# Antibody Fv designs against a putative sporulation-like protein from Clostridiaceae

Target sequence: MIDMSFSLNDLKSMEVIDVSIGAKIGYISDYMIDTNTFRVLSIIVSYGKVSWFFKNNCLEIPWEKIMKIGLDVILVDGSNMDLLLE

Starting Fv, with each chain numbered sequentially: VH: EVQLVESGGGLVKPGGSLRLSCAASGFTLSRYVMHWVRQTPEKRLEWVATIRRLYNETYFPDSVKGRFTISRDNAKNSLYLQMNSLRAEDTAVYYCARLPQYVPRLGLVQEDVWGQGTTVTVSS VL: DIVMTQTPLSLSVTPGQPASISCKSSQRLGEDDDDIELNWYLQKPGQSPQLLIYYVSNRASGVPDRFSGSGSGTDFTLKISRVEAEDVGVYYCMQDFTNSKTFGGGTKVEIK

Backbone model:
Amino acid sequence: MIDMSFSLNDLKSMEVIDVSIGAKIGYISDYMIDTNTFRVLSIIVSYGKVSWFFKNNCLEIPWEKIMKIGLDVILVDGSNMDLLLE
Amino acid sequence: EVQLVESGGGLVKPGGSLRLSCAASGFTLSRYVMHWVRQTPEKRLEWVATIRRLYNETYFPDSVKGRFTISRDNAKNSLYLQMNSLRAEDTAVYYCARLPQYVPRLGLVQEDVWGQGTTVTVSS
Amino acid sequence: DIVMTQTPLSLSVTPGQPASISCKSSQRLGEDDDDIELNWYLQKPGQSPQLLIYYVSNRASGVPDRFSGSGSGTDFTLKISRVEAEDVGVYYCMQDFTNSKTFGGGTKVEIK
Repeated sequence: MIDMSFSLNDLKSMEVIDVSIGAKIGYISDYMIDTNTFRVLSIIVSYGKVSWFFKNNCLEIPWEKIMKIGLDVILVDGSNMDLLLE
Repeated sequence: EVQLVESGGGLVKPGGSLRLSCAASGFTLSRYVMHWVRQTPEKRLEWVATIRRLYNETYFPDSVKGRFTISRDNAKNSLYLQMNSLRAEDTAVYYCARLPQYVPRLGLVQEDVWGQGTTVTVSS
Repeated sequence: DIVMTQTPLSLSVTPGQPASISCKSSQRLGEDDDDIELNWYLQKPGQSPQLLIYYVSNRASGVPDRFSGSGSGTDFTLKISRVEAEDVGVYYCMQDFTNSKTFGGGTKVEIK
């Protein structure tokens, strides 16, 4: 089995897909990191059209909801997930 | 049951200060974007403050910017509005609110929750 | 800021008759294919506001189907097909297109 690693910037280019509804959510725009443990807590996913002068449309997905990081897509389990909206 | 309860309103002279409190129950306040909305004696609704969950971001309209601050205390599950340099036009009923949110393809993911309001009267 | 203008300021309606409330924004609230964050709130007497319609035309949970919303661009409408006594209150449109939320001036609906 080949160990795979990605830069945080590489992950931002991947589509985030909620497998529970079979739909694209958006793309990673940021990460939340615990500064005590140095672990990634969650990804921030931008959805819809982004405007610098209008509304920031994003939601926070806990890292534990990521099922798989592929080459071009990130699969998340959106079932029973409390959405943390911005 | 999900509930917001405001307190701390009262009569204050122009130039004075007042701190409003909003206690949340039935949900964890720190997991949500929270707002203050006021209703003037003329029954107009005005948004006055937002505290976003991420990036420690707060937003205010120009009418209160620099005079009002919004904060929360996660241990007490409470939201606060600090109002300084109060003016007569700040007289209103102040509501603490969690406003509705809609995500395309997911639908309405957050219903609104409003408190009962607390009255602030600014007069000499 | 986006100014939201509501008309009329008040309505006196015979029970069972329709009512229509107009909300006009000072600028376009979205592109043709965008979701438009234009909401309607109802404040019943002695109560705080509560969501009635979200994203122009979607009814919030528990809202009867006699309420409908429509519109695009700068012009939006809330209709009540048959006004009932429980519909009395002040109706507000609200835009959330920017990081600055603005409400319409309100329309008071009364039963005559």

All structures and binding effects described here come from computation rather than experiment.

## Charged contacts with target K49 and E86

The first design substitutes D to Y at light position 33, where the aspartate forms a salt bridge with target K49. Calculations indicate that the substitution is about neutral toward complex formation, so the starting design remains the running best. The tyrosine makes no lasting contact, but light D34 also pairs with target K49 and may cover the loss.

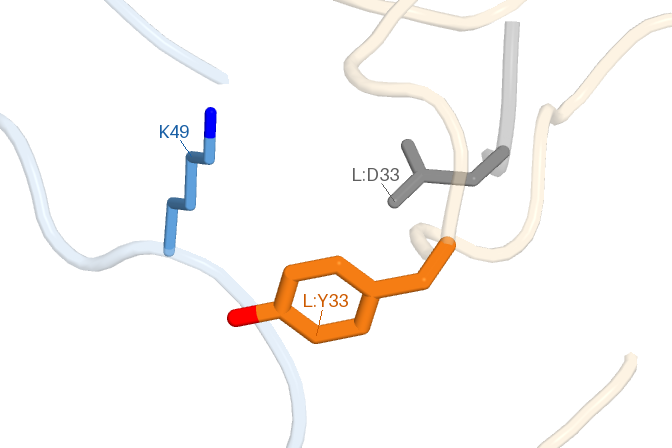
D to Y at light position 33 beside target K49, with the old side chain gray, the new one orange and target residues blue. Throughout, dashed lines are the polar contacts of just the one model drawn; the text goes by what most predictions agree on, which may be fewer bonds.

The next design combines R to K at heavy position 52 with D to G at light position 33, the partner of target K49. The arginine forms a salt bridge with target E86 and a hydrogen bond to the backbone of target N56. In this binder, the pair leaves predicted binding essentially unaltered and is not kept. The lysine only grazes both partners and the glycine has none, while heavy V103 gains packing against target L59, which may compensate.

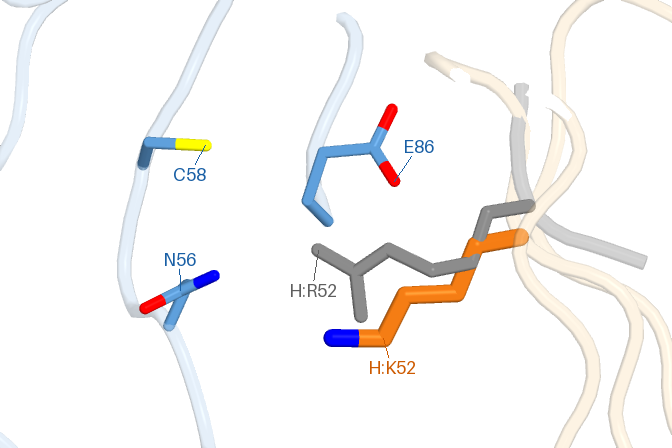
R to K at heavy position 52, with target N56, C58 and E86.

## The heavy loops around target Y47 and M32

Q to R at heavy position 101 comes with E to D at light position 31. The glutamine rests against target L85, and the glutamate has no persistent partner. Against the target, this variant is predicted to outperform the running best, and both substitutions are carried forward. The arginine still meets target L85 and adds hydrogen bonds to target Y47 and the E86 backbone, whereas the aspartate only brushes target K49 and F54. The arginine's reach and multiple donors plausibly explain the gain, although this design does not separate the two substitutions.

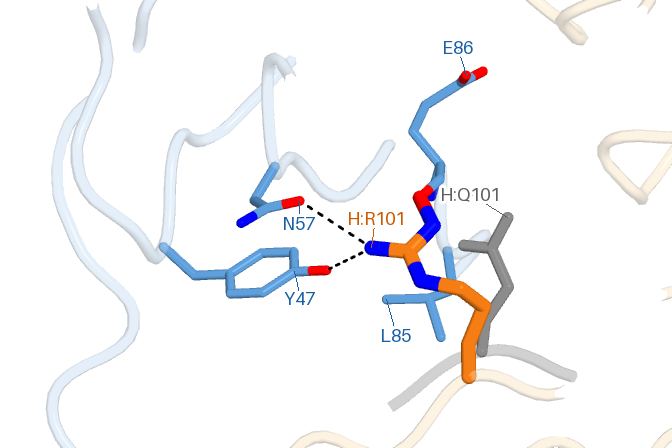
Q to R at heavy position 101, with target Y47, N57, L85 and E86.

Another design pairs Y to G at heavy position 55 with R to G at heavy position 105. The tyrosine packs against and hydrogen-bonds to target D30, and the arginine bonds to the backbone of target K24, I25 and Y47. After these substitutions, the binder is expected to hold the target far more loosely than the running best does. No reliable bound arrangement emerges. Both side chains are gone, and glycine may also make the loops more flexible.

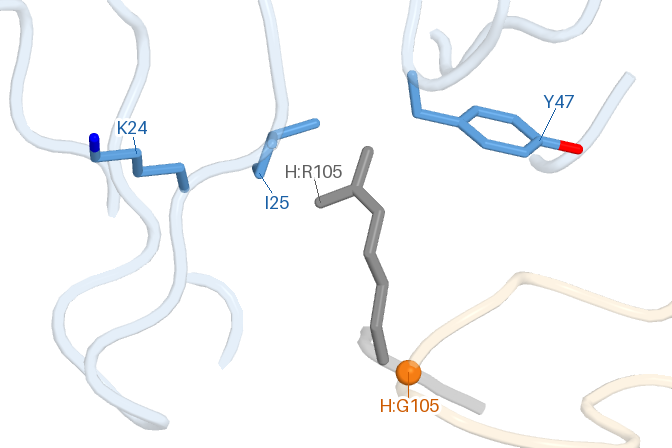
R to G at heavy position 105, laid onto the earlier design's pose, with target K24, I25 and Y47.

V to W at heavy position 103 enlarges a residue that lies against target Y47. The predicted direction for binding is downward. The tryptophan touches both target Y47 and L85, but heavy R101 loses its hydrogen bond to that tyrosine, suggesting that the bulky ring disturbs a useful polar contact.

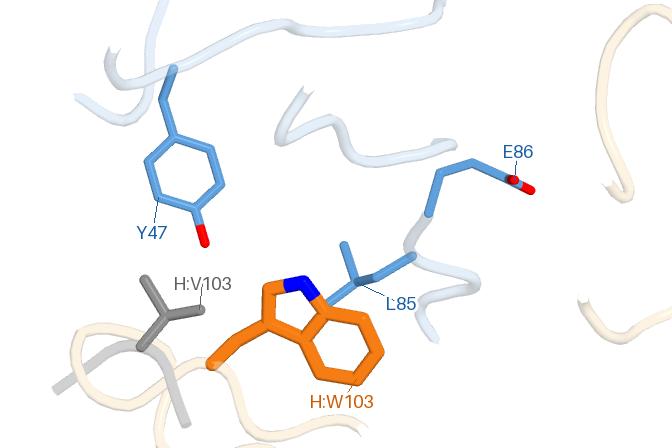
V to W at heavy position 103, with target Y47, L85 and E86.

L to N at heavy position 54 accompanies D to W at light position 31. The leucine nestles against target M32, I44 and E86, while the aspartate skims target K49 and F54. Calculations indicate that the pair strongly disfavors complex formation, and the binder cannot be placed with confidence. A polar amide probably suits the methionine and isoleucine poorly, though the added tryptophan could also contribute.

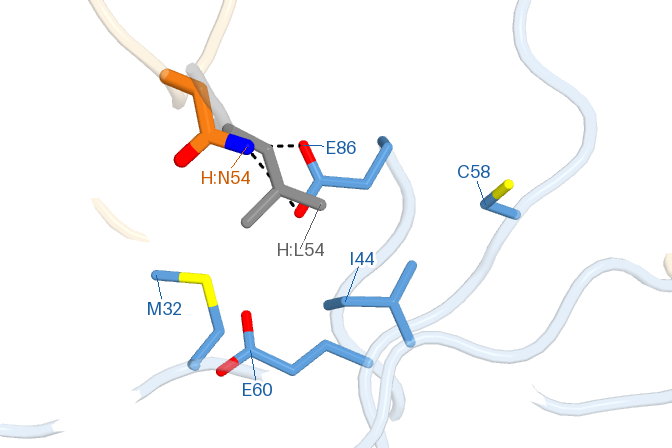
L to N at heavy position 54, with target M32, I44, C58, E60 and E86.

R to G at heavy position 105 now appears alone, removing the side chain that bonds to the backbone of target K24, I25 and Y47. In this binder, the substitution reduces predicted binding. The glycine makes only glancing contact with target I21, and new packing by heavy R101 and L106 apparently cannot replace the hydrogen bonds. The decline is smaller than with the double glycine design, which suggests that heavy Y55 matters too.

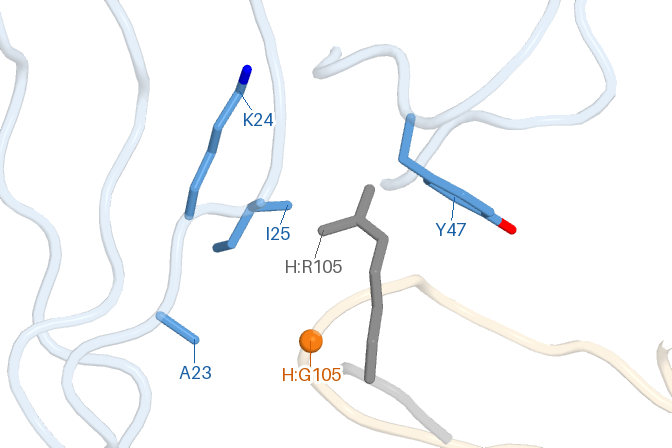
R to G at heavy position 105, with target A23, K24, I25 and Y47.

The next design reverts R to Q at heavy position 101 and adds K to Y at light position 101. The arginine engages target Y47, L85 and E86, whereas the lysine has no regular target contact. This variant is predicted to perform far worse than the running best and yields no dependable pose. Losing the arginine's hydrogen bonds probably contributes, but the starting design accommodates glutamine here, so the light substitution may share responsibility.

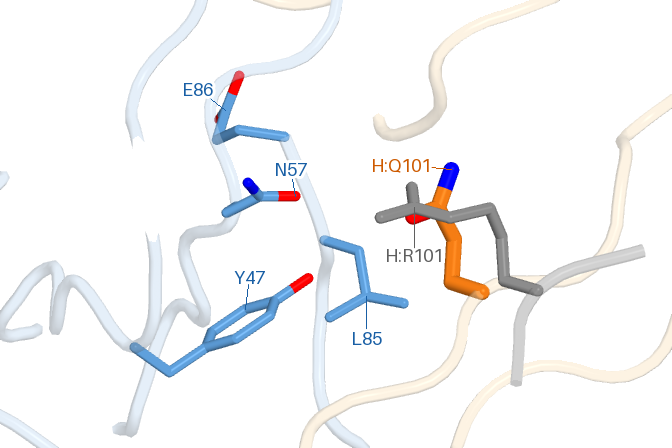
R to Q at heavy position 101, with target Y47, N57, L85 and E86.

## Heavy CDR3 and the surrounding loops

V to Y at heavy position 109 alters a residue with no sustained target contact in the running best. After this substitution, the modelled binder holds the target more tightly, and the design becomes the running best. The tyrosine makes no sustained contact either, so the contacts do not explain the gain. An effect on loop shape is possible.

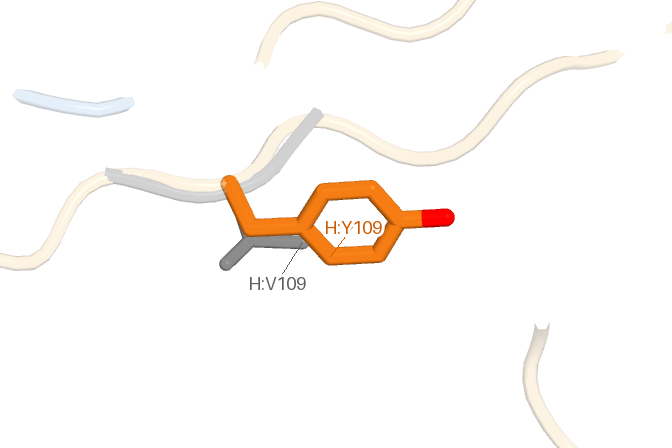
V to Y at heavy position 109, with no target residue near enough to draw.

G to R at heavy position 107 is combined with D to G at light position 96. The heavy glycine scarcely reaches target I21, and the aspartate forms a salt bridge with target K55. Predicted binding moves upward, and both substitutions are carried forward. The arginine lies against target I21, presumably through its aliphatic stem, and heavy R101 regains packing against target L85. This packing may outweigh the lost salt bridge, but neither substitution is tested alone.

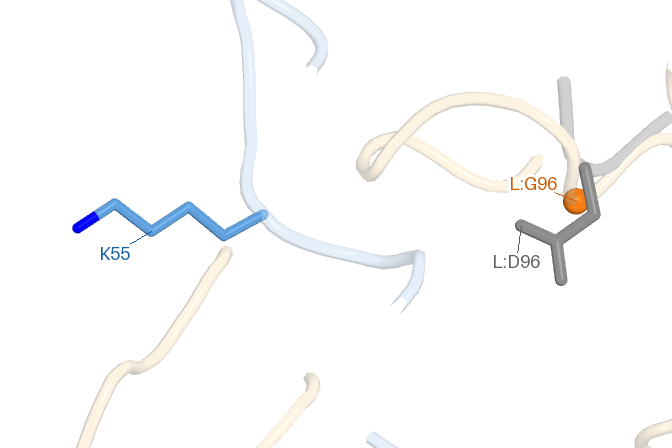
D to G at light position 96, with target K55.

R to L at heavy position 31 comes with L to P at heavy position 108. The arginine pairs with target D82 and rests on target L84, while the original leucine contacts target L59 and L85. Calculations indicate that the combination strongly disfavors complex formation. Heavy L31 only grazes target L83 and L85, the proline has no stable partner, and several other contacts rearrange. The lost salt bridge, lost hydrophobic packing and proline's backbone constraint are all plausible causes.

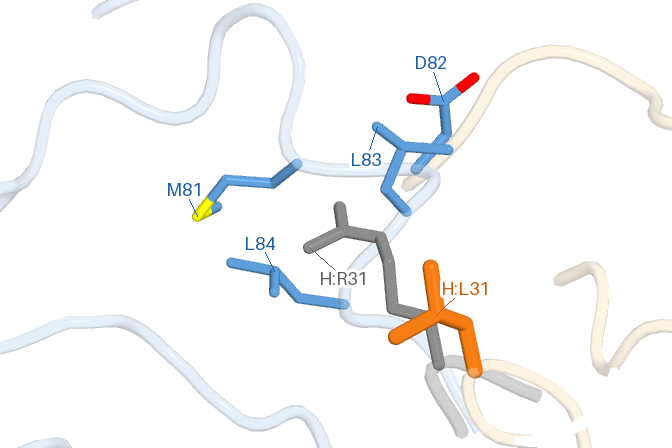
R to L at heavy position 31, with target M81, D82, L83 and L84.

Another design joins V to H at heavy position 33 with L to W at heavy position 54. Both original residues touch target E86, and the leucine also covers target M32 and I44. In this binder, the pair sharply reduces predicted binding. The histidine hydrogen-bonds to target E86, but heavy R53 loses its salt bridge there. The tryptophan trades target M32 for E60 and gives up a backbone hydrogen bond to target E86. The larger side chains may crowd a closely fitted site.

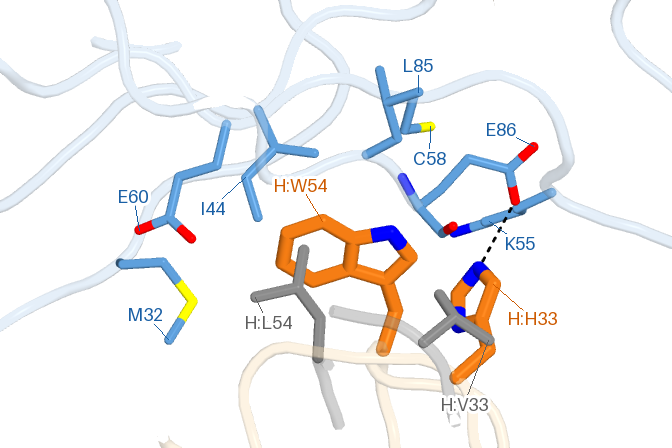
L to W at heavy position 54 and V to H at heavy position 33, with target residues including M32, I44, E60 and E86.

Q to Y at heavy position 110 accompanies G to S at light position 96. The glutamine leans on target L85, and the glycine has no consistent partner. This variant is predicted to perform on par with the running best and is not adopted. The tyrosine loses the contact with target L85, while the serine hydrogen-bonds to target K55. The effects may cancel, or both may be small.

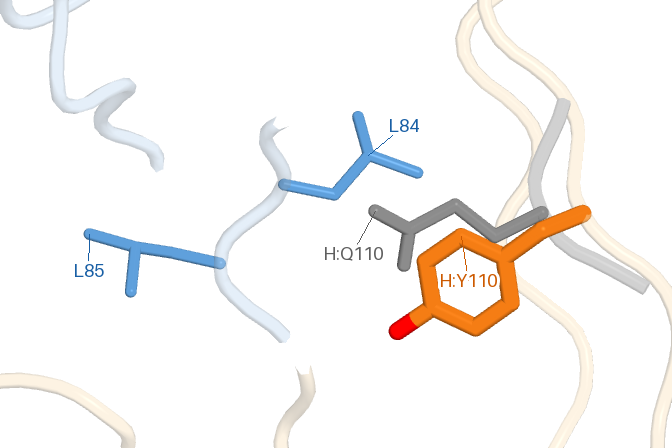
Q to Y at heavy position 110, with target L84 and L85.

The next design substitutes L to Y at both heavy positions 106 and 108. The first leucine contacts target I25 and Y47, and the second contacts target L59 and L85. Afterward, the binder is expected to hold the target more loosely than the running best does. Heavy Y106 shifts to target D18, I21 and L83, and heavy Y108 to target L83 and L85. Heavy R107 and Q110 lose their packing, suggesting that the rings displace the loop.

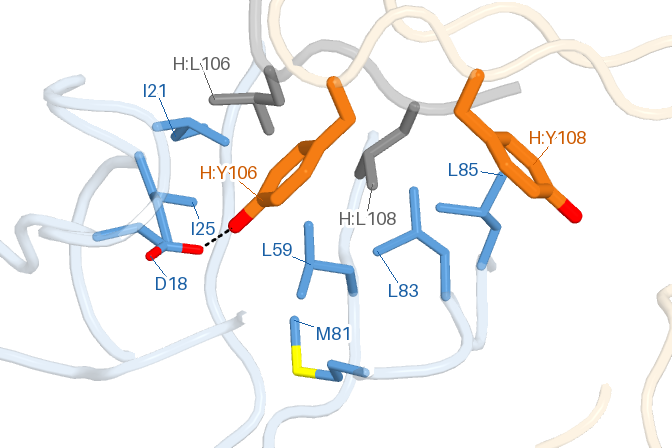
L to Y at heavy positions 106 and 108, with target residues including D18, I21, I25, L59, L83 and L85.

R to Y at heavy position 101 replaces the residue that links target Y47, L85 and the E86 backbone. The computed direction for binding is downward. The tyrosine retains a hydrogen bond to target Y47 and packing against target L85, but lacks the bond to target E86. That bond, or a positive charge near the acidic end of the target sequence, probably favors arginine.

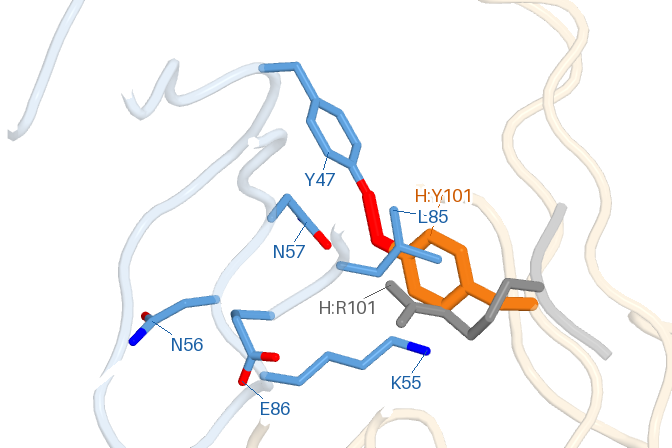
R to Y at heavy position 101, with target residues including Y47, L85 and E86.

## The interface as a whole

The best design overall carries Q to R at heavy position 101, G to R at heavy 107, V to Y at heavy 109, E to D at light 31 and D to G at light 96. It is predicted to bind far better than the starting design, with moderate confidence in the modelled interface.

Final sequence: VH: EVQLVESGGGLVKPGGSLRLSCAASGFTLSRYVMHWVRQTPEKRLEWVATIRRLYNETYFPDSVKGRFTISRDNAKNSLYLQMNSLRAEDTAVYYCARLPRYVPRLRLYQEDVWGQGTTVTVSS VL: DIVMTQTPLSLSVTPGQPASISCKSSQRLGDDDDDIELNWYLQKPGQSPQLLIYYVSNRASGVPDRFSGSGSGTDFTLKISRVEAEDVGVYYCMQGFTNSKTFGGGTKVEIK

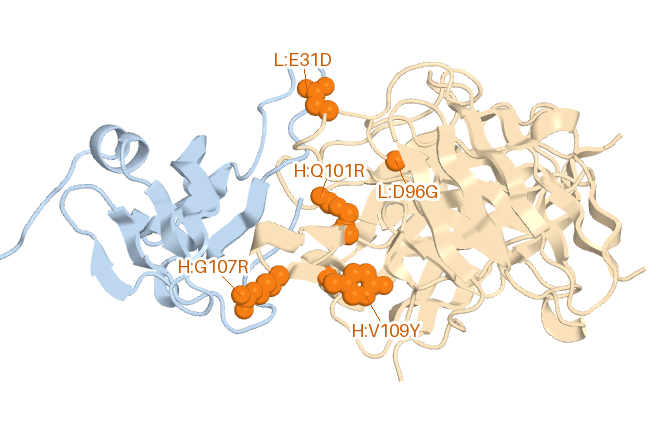
The final complex, with the target pale blue, the binder pale orange and side chains that differ from the start as orange spheres.

The predictions favor an interface carried mainly by the heavy chain. Arginine is preferred at heavy 101, bridging target Y47 and E86, and at heavy 105, donating hydrogen bonds to the target backbone. Leucines at heavy 54, 106 and 108 suit the hydrophobic patches, although the evidence comes from paired substitutions. Heavy R31, R52 and R53 complement the acidic target residues D82, E86 and E60, and heavy Y55 bonds to target D30. Tyrosine is favored at heavy 109 for reasons the contacts leave open, and arginine at heavy 107 is favored together with glycine at light 96.

Acidic light residues at 31, 33 and 34 face target K49, but the individual salt bridges from light 33 and 96 appear dispensable. The predictions argue against glycine at heavy 105, tyrosine at heavy 101 and tryptophan at heavy 103. With less certainty about each position, they also disfavor removing heavy R31 or Y55, or exchanging the interface leucines for polar, aromatic or proline residues.